# Substitutions in a minibinder against a hydrogenase maturation protease

The target is a hydrogenase maturation protease from Cyanobacteriota.

Target sequence: MWHEQKILVIQPGNNAESLRSGIEQVRSRFPMAQIVLLCTAQLSRMALSIVDINQVLVHCAIDETGLSGAPERLLNLIELLRVEQFEAAIVLPDENRSPYSFAYLCYLAEIPVRIGVSCEFGGGVLSQCGASLEELLERVQEAA

Starting binder sequence: NPSRERLERRVRELAVIYLVIKIILKRRSKRSSDERREELTKALKELEEHLKVVRGKYEEAERQ

Computed backbone of the complex, before any changes:
Amino acid sequence: MWHEQKILVIQPGNNAESLRSGIEQVRSRFPMAQIVLLCTAQLSRMALSIVDINQVLVHCAIDETGLSGAPERLLNLIELLRVEQFEAAIVLPDENRSPYSFAYLCYLAEIPVRIGVSCEFGGGVLSQCGASLEELLERVQEAA
Amino acid sequence: NPSRERLERRVRELAVIYLVIKIILKRRSKRSSDERREELTKALKELEEHLKVVRGKYEEAERQ
């Protein structure tokens, strides 16, 4: 069990309801975790008031369209995430976004557990994948 | 139900990540551990395959 572990949660899009639903599922499984949310600037302005998280990160490499910018911005973001030493990353489901772009970012940031909802090929960059966030979180919780 | 715009975005994001990995592998990489370099090389090969799949889907959607 990851008691008081540091977890990165990534919201790929701008949908506040999917964010609320996703964070509720994560918090129900990991009630004591330090949750850091990486999201768009738009969602960040209200995130602490609508979801149960400890910190919000915003970065210029992420905007309303997803991962954006030159390689230098992504390299900067990767390093920022790497030094935080997250124990796990969870890419929240979004109908219009593949989780794999963010999964690669987490892989490069050396985050050992990388969870995302997907049925497509992505190699080993997602350490846990499947069709349902609830099922994935249950598997990770039980393995710990 | 892929749209061309969503697929194009996926291609662009994966392509930028490809460049990032190439940069990491080339930057003063002789100071990186051999294990890290091997992991990144494997990730690069997997990403090349991933890009081929997504580009193929994009090109198919563009013809429609």
């Amino acid at each position: 069990m990851w008691h008081e572990q540091k977890i990165l949660v990534i919201q790929p899009g701008n949908n506040a309801e999917s964010l609320r639903s996703g964070i509720e599922q994560v918090r129900s499984r990991f009630p004591m975790a330090q949750i850091v949310l990486l999201c768009t600037a738009q969602l960040s302005r209200m995130a602490l008031s609508i979801v149960d998280i400890n910190q919000v990160l915003v970065h210029c490499a992420i905007d309303e369209t997803g991962l954006s910018g030159a390689p230098e911005r992504l390299l900067n973001l990767i390093e920022l995430l790497r030094v935080e030493q997250f124990e796990a990353a969870i890419v929240l489901p979004d109908e219009n976004r593949s989780p794999y772009s963010f999964a690669y970012l987490c892989y490069l940031a050396e985050i050992p557990v990388r969870i995302g909802v997907s049925c497509e090929f992505g190699g080993g960059v997602l350490s846990q994948c499947g069709a349902s966030l609830e099922e994935l979180l249950e598997r990770v919780q039980e393995a710990a | 139900n892929p749209s061309r715009e969503r697929l194009e975005r996926r291609v662009r994001e994966l392509a930028v990540i490809y460049l990032v990995i190439k940069i990491i592998l080339k930057r003063r990489s002789k100071r990186s551990s051999d294990e890290r370099r091997e992991e990144l090389t494997k990730a690069l090969k997997e990403l090349e395959e991933h890009l081929k799949v997504v580009r193929g889907k994009y090109e198919e959607a563009e013809r429609q």

All structures and binding effects here are computed, and would need experiments to confirm them.

## p.Arg10Lys + p.Ala43Gln

What does p.Arg10Lys + p.Ala43Gln do to the starting binder? The pair is predicted to be neutral, so the starting design remains the current lead. Lys10 keeps arginine's positive charge, its salt bridge to target Glu120 and its contact with target Ser98. Gln43 rests against target Tyr107 as alanine did. Preserving these roles probably explains the unchanged result.

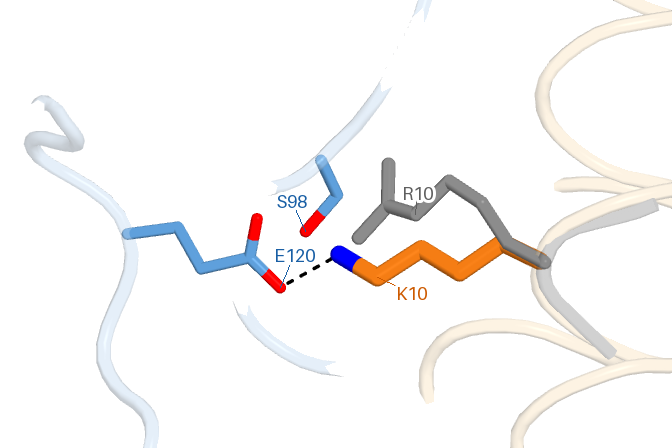
The p.Arg10Lys site, with the old side chain in gray, the new one in orange, and target Ser98 and Glu120 in blue. Here and below, any dashes link polar atoms that lie close in one sampled model; the text follows the consensus of the predictions, so the two can differ.

## p.Arg27Met + p.Leu47Phe

How does p.Arg27Met + p.Leu47Phe fare? It is predicted to be strongly deleterious. In the binder's first helix, Arg27 only grazed target Leu75, and Met27 finds no lasting partner. In the second, Phe47 meets target Tyr104 as leucine did. The ring may fit less well, but the contacts do not explain so large a loss.

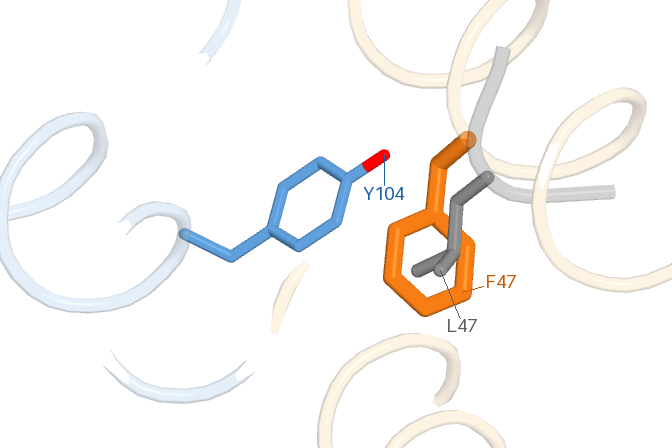
The p.Leu47Phe substitution beside target Tyr104.

## p.Leu14Met + p.Glu39Gln

What follows from p.Leu14Met + p.Glu39Gln? The predicted effect is neutral, and neither is kept. Met14 loses leucine's contact with target Tyr104, while Gln39 retains the backbone hydrogen bond to target Tyr107. Gains elsewhere, including a salt bridge from binder Arg27 to target Glu72, may compensate.

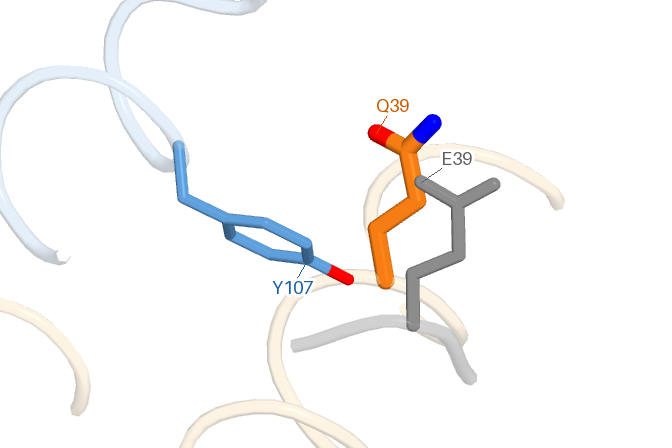
The p.Glu39Gln substitution beside target Tyr107.

## p.Leu14Trp + p.Val16Trp

How does the first helix respond to p.Leu14Trp + p.Val16Trp? This pair is predicted to be strongly deleterious. Position 14 shifts from target Tyr104 to Tyr100 and Ser101, and position 16 from target Pro71 and Leu74 to Leu67, Ser68 and Gly69. Binder His50 also loses its contact with target Tyr100, suggesting that the added bulk disturbs existing packing.

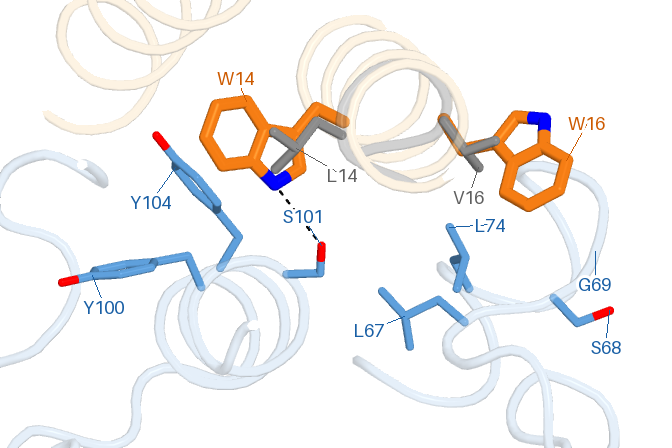
The p.Leu14Trp and p.Val16Trp sites with target Leu67, Leu74, Tyr100, Ser101 and Tyr104.

## p.Arg10Leu + p.Val16Phe + p.Glu46Asp

What comes of p.Arg10Leu + p.Val16Phe + p.Glu46Asp? The set is predicted to be neutral and is not carried forward. Leu10 stays against target Ser98 but gives up the salt bridge to Glu120. Phe16 keeps valine's partners and also reaches target residues Leu67 through Ala70. Asp46 hydrogen-bonds to target Tyr104 and the Gly124 backbone, which glutamate only skimmed. Gains and losses may cancel.

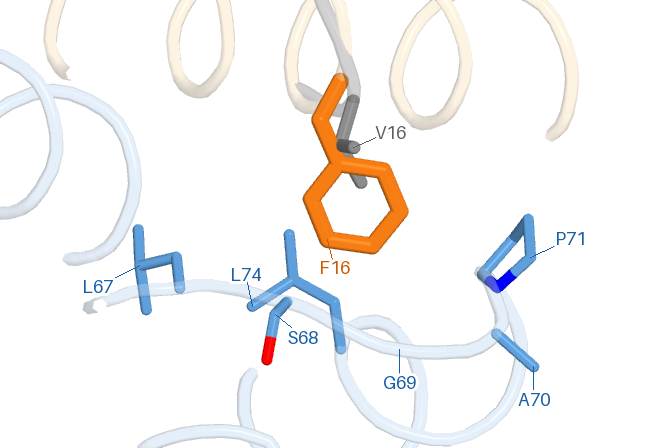
The p.Val16Phe site with target Leu67 through Pro71, and Leu74.

## p.Arg9Phe + p.Leu47Met

Where does p.Arg9Phe + p.Leu47Met take the design? The change is predicted to be strongly deleterious. Arg9 hydrogen-bonded to the backbone of target Thr65, which the nonpolar Phe9 merely brushes. Met47 still meets target Tyr104. Either the lost bond or the more flexible side chain at 47 could be responsible.

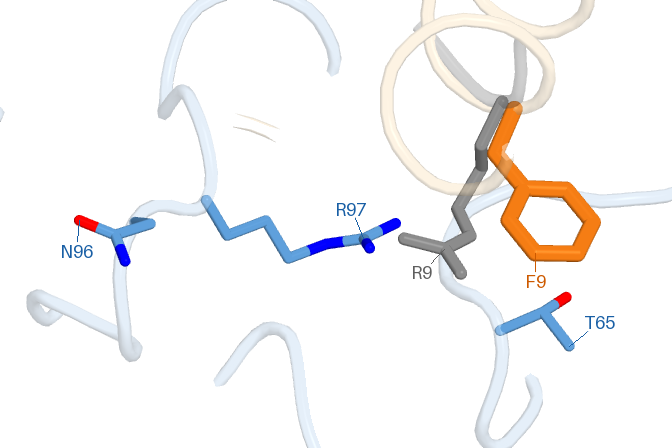
The p.Arg9Phe site with target Thr65, Asn96 and Arg97.

## p.Arg36Ala + p.Leu47Phe

What is the effect of p.Arg36Ala + p.Leu47Phe? It is predicted to be deleterious. In the second helix, Ala36 loses arginine's salt bridge to target Glu110 and its hydrogen bond to the Leu108 backbone. Binder Arg28 takes over both, which may soften the loss. Phe47 remains against target Tyr104, and its share of the effect cannot be separated.

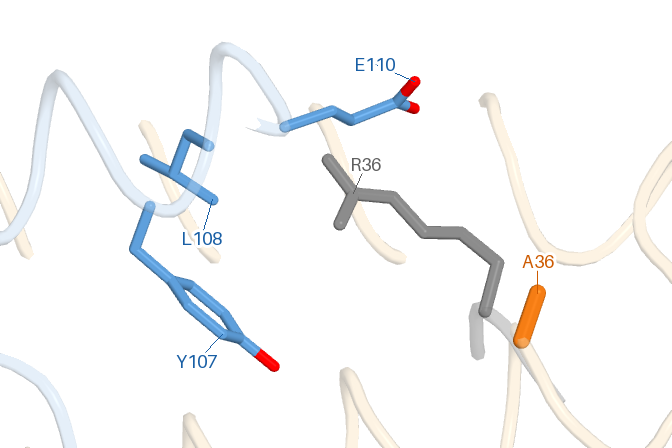
The p.Arg36Ala site with target Tyr107, Leu108 and Glu110.

## p.Leu14Met + p.Glu39Ser + p.Leu47Met

How does p.Leu14Met + p.Glu39Ser + p.Leu47Met compare with the current lead? It is predicted to be strongly deleterious. Met14 again lets go of target Tyr104, while Met47 stays in touch with it. Ser39 keeps the backbone hydrogen bond to target Tyr107 and also bonds through its hydroxyl. Since Met14 appeared in a neutral trial, suspicion falls on Met47, or on replacing both leucines around the same target ring, though Ser39 is not ruled out.

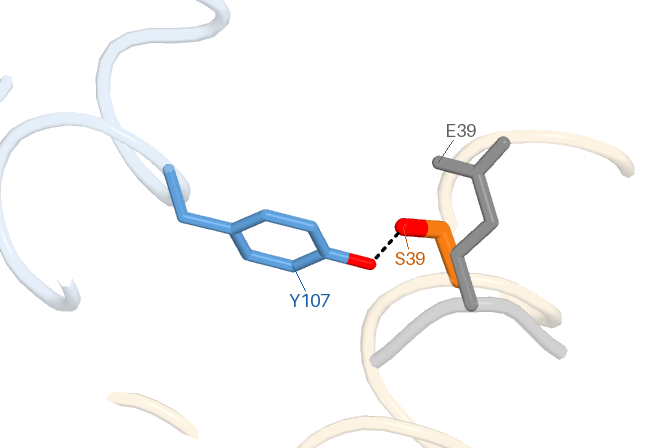
The p.Glu39Ser substitution beside target Tyr107.

## p.Ile21Asn + p.Arg36Tyr + p.Leu47Arg

What happens with p.Ile21Asn + p.Arg36Tyr + p.Leu47Arg? The combination is predicted to be strongly deleterious. The binder cannot be placed reliably, so its new contacts are unknown. Ile21 and Leu47 lay against target Leu108 and Tyr104, respectively, and polar replacements plausibly suit those surfaces poorly. Tyr36 also lacks the charge that paired with target Glu110.

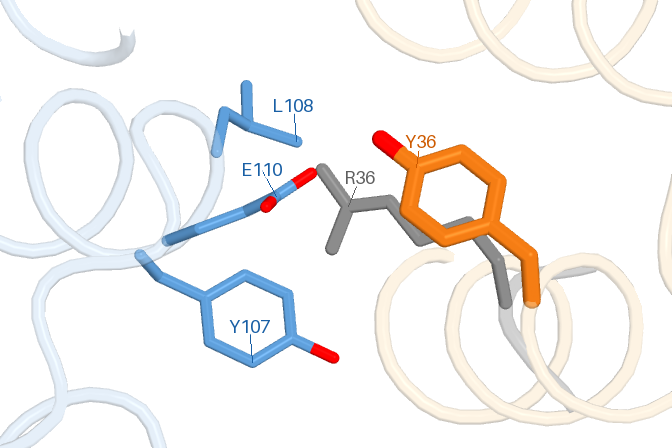
The p.Arg36Tyr site, with the variant laid onto the earlier design's pose, near target Tyr107, Leu108 and Glu110.

## p.Glu13Phe + p.Ala43Gly

What does p.Glu13Phe + p.Ala43Gly bring? Its predicted effect is strongly deleterious. Glu13 hydrogen-bonded to target Ser101 and the Leu67 backbone. Phe13 touches target Ile62 and Ser101 but cannot replace those bonds. Gly43 trades packing against target Tyr107 for a backbone hydrogen bond, and glycine may also destabilize the second helix.

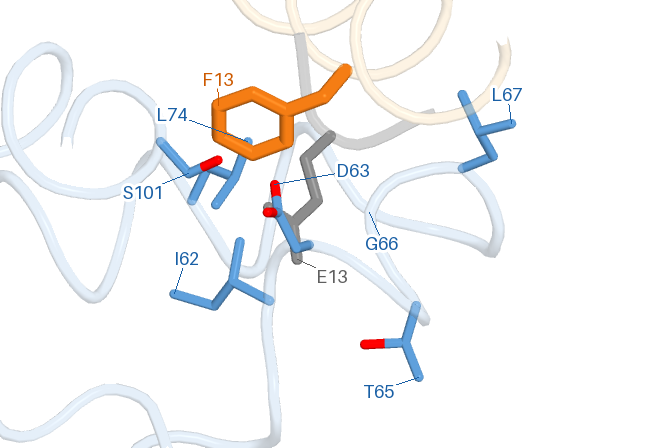
The p.Glu13Phe site with target Ile62, Asp63, Thr65, Leu67 and Ser101.

## p.Arg6Gln + p.Ile17Lys + p.Glu39Lys

How does the binder take to p.Arg6Gln + p.Ile17Lys + p.Glu39Lys? These substitutions are predicted to be strongly deleterious together, and no dependable bound arrangement emerges. Previously, Arg6 touched target Asn96, Ile17 sat against target Ser101 and Tyr104, and the Glu39 backbone bonded to target Tyr107. Burying a charge at 17 is a plausible cause, although this trial does not isolate it.

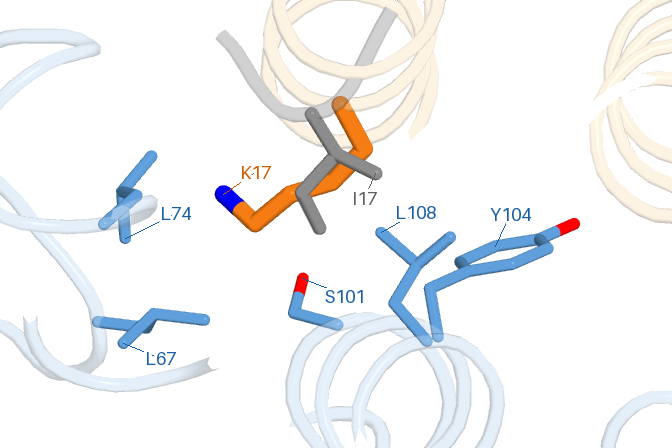
The p.Ile17Lys site with target Leu67, Leu74, Ser101, Tyr104 and Leu108.

## p.Arg36Leu + p.Glu39Lys

What results from p.Arg36Leu + p.Glu39Lys? The pair is predicted to be deleterious. Leu36 loses arginine's links to target Leu108 and Glu110, while Lys39 lies against target Tyr107 without the earlier backbone bond. Binder Glu13 also shifts from target Leu67 toward Ile62, Asp63 and Arg97. The lost polar contacts at 36 may contribute to the decline.

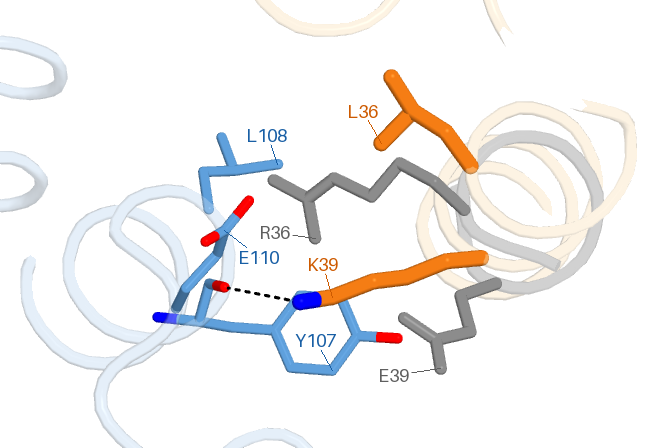
The p.Arg36Leu and p.Glu39Lys sites with target Tyr107, Leu108 and Glu110.

## p.Val16His + p.His50Asn

How does p.Val16His + p.His50Asn turn out? It is predicted to be deleterious. His16 exchanges valine's nonpolar contacts with target Pro71 and Leu74 for a hydrogen bond to the Gly69 backbone. Asn50 touches target Phe121 but loses histidine's packing against Tyr100 and its bond to Tyr104. The new interactions apparently do not repay the old.

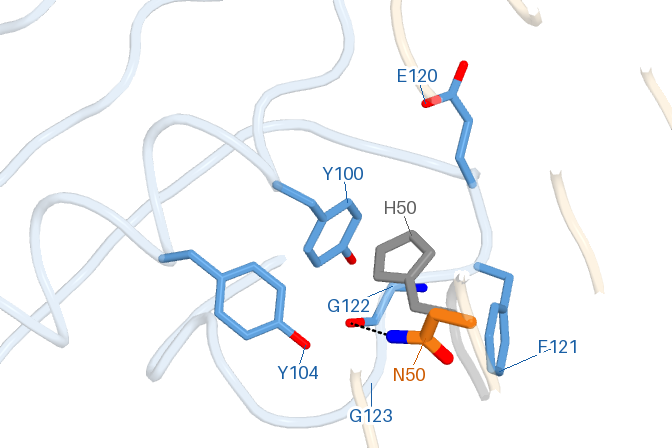
The p.His50Asn site with target Tyr100, Tyr104 and Glu120 through Gly123.

## p.Ser3Glu + p.Glu39Lys

What follows from p.Ser3Glu + p.Glu39Lys? The pair is predicted to be beneficial, and this variant becomes the current lead. Position 3 has no stable target partner before or after. Lys39 keeps the backbone bond to target Tyr107 and adds packing, as its long hydrocarbon stem can do against a ring. Elsewhere, binder Glu46 reaches target Gly123, and binder His50 bonds to target Glu120. Lys39 also appeared in deleterious combinations, so it cannot take sole credit.

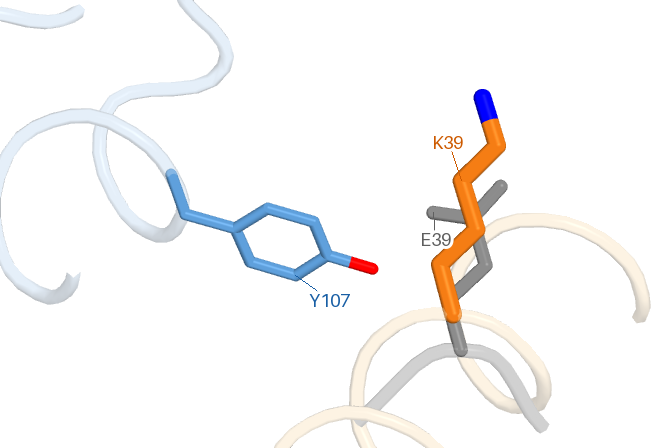
The p.Glu39Lys substitution beside target Tyr107.

## p.Arg10Leu + p.Lys30Gly + p.Val54Ala

What does p.Arg10Leu + p.Lys30Gly + p.Val54Ala do to the current lead? It is predicted to be beneficial, and all three substitutions are kept. Leu10 retains contact with target Ser98 and adds Phe121. Its salt bridge to target Glu120 is lost, but binder Arg6 now makes one. Ala54 also meets target Phe121, whereas valine only grazed Glu120. Position 30, in the binder's loop, has no lasting target contact in either form. Nonpolar packing around target Phe121 may explain the gain, though Leu10 was earlier part of a neutral set.

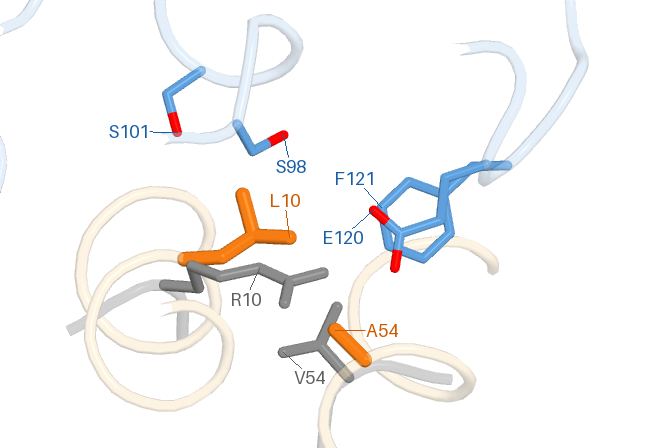
The p.Arg10Leu and p.Val54Ala sites with target Ser98, Ser101, Glu120 and Phe121.

## p.Arg36Glu + p.Glu46Arg

How do the charge reversals p.Arg36Glu + p.Glu46Arg fare? They are predicted to be deleterious, so the current lead stands. Arg36 by now only brushes target Glu110, and Glu36 has no firm contact. Glu46 lay against target Gly123 and hydrogen-bonded to the backbone of Gly124 and Val125, whereas Arg46 merely skims that loop. This probably matters because a carboxylate can accept bonds from backbone NH groups and arginine's side chain cannot.

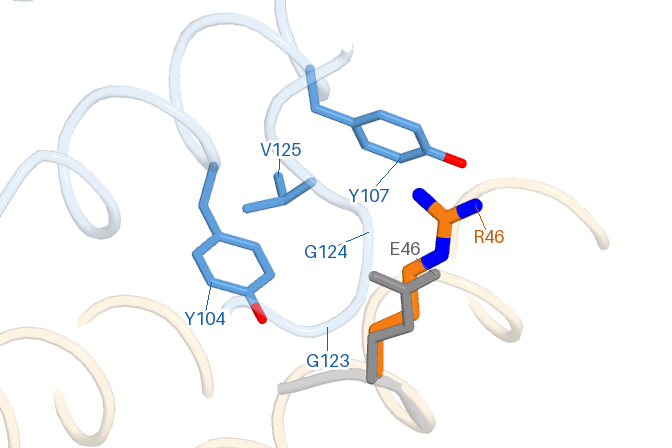
The p.Glu46Arg site with target Tyr104, Tyr107 and Gly123 through Val125.

## The final design and what the predictions favor

The best design carries p.Ser3Glu + p.Arg10Leu + p.Lys30Gly + p.Glu39Lys + p.Val54Ala. Together these are predicted to be strongly beneficial relative to the start, and the interface is modelled with confidence.

Final binder sequence: NPERERLERLVRELAVIYLVIKIILKRRSGRSSDERREKLTKALKELEEHLKVARGKYEEAERQ

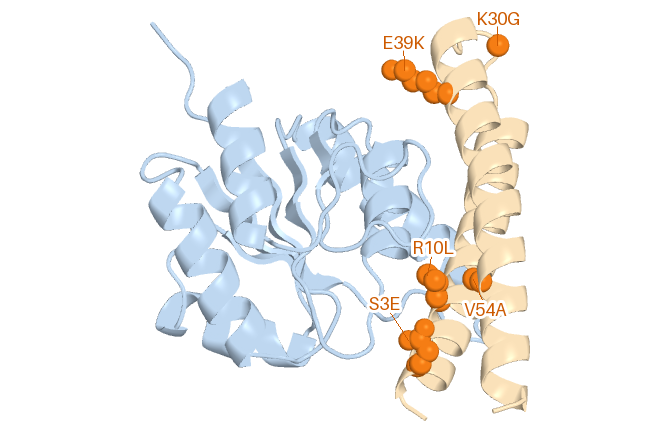
The whole final complex, with the target in pale blue, the binder in pale orange and side chains that differ from the start as orange spheres.

The predictions favor a nonpolar face on the binder's first helix. Leu14 and Ile17 meet target Tyr104, Ile21 meets target Leu108, and Leu19, Val20, Ile23 and Ile24 cover the patch formed by target Pro71, Leu74 and Leu75. On the second helix, leucine appears best at 47, against target Tyr104. Every variant replacing it is predicted to be deleterious, though none changes it alone. Binder Leu10, His50, Val53 and Ala54 gather around target Phe121.

Around this core, the favored design uses glutamate at 13 to bond to target Ser101, an acid at 46 for the backbone around target Gly124, and histidine at 50 for both packing and hydrogen bonding with target Tyr104. Binder Lys39 and Ala43 meet target Tyr107, and the positive Arg6 and Lys57 pair with target Glu120.

With the caution that all substitutions come in combinations, the predictions argue against polar or charged residues at binder positions 17 and 21, paired tryptophans at 14 and 16, phenylalanine in place of the hydrogen-bonding side chains at 9 and 13, removing Arg36, and reversing the charge at 46.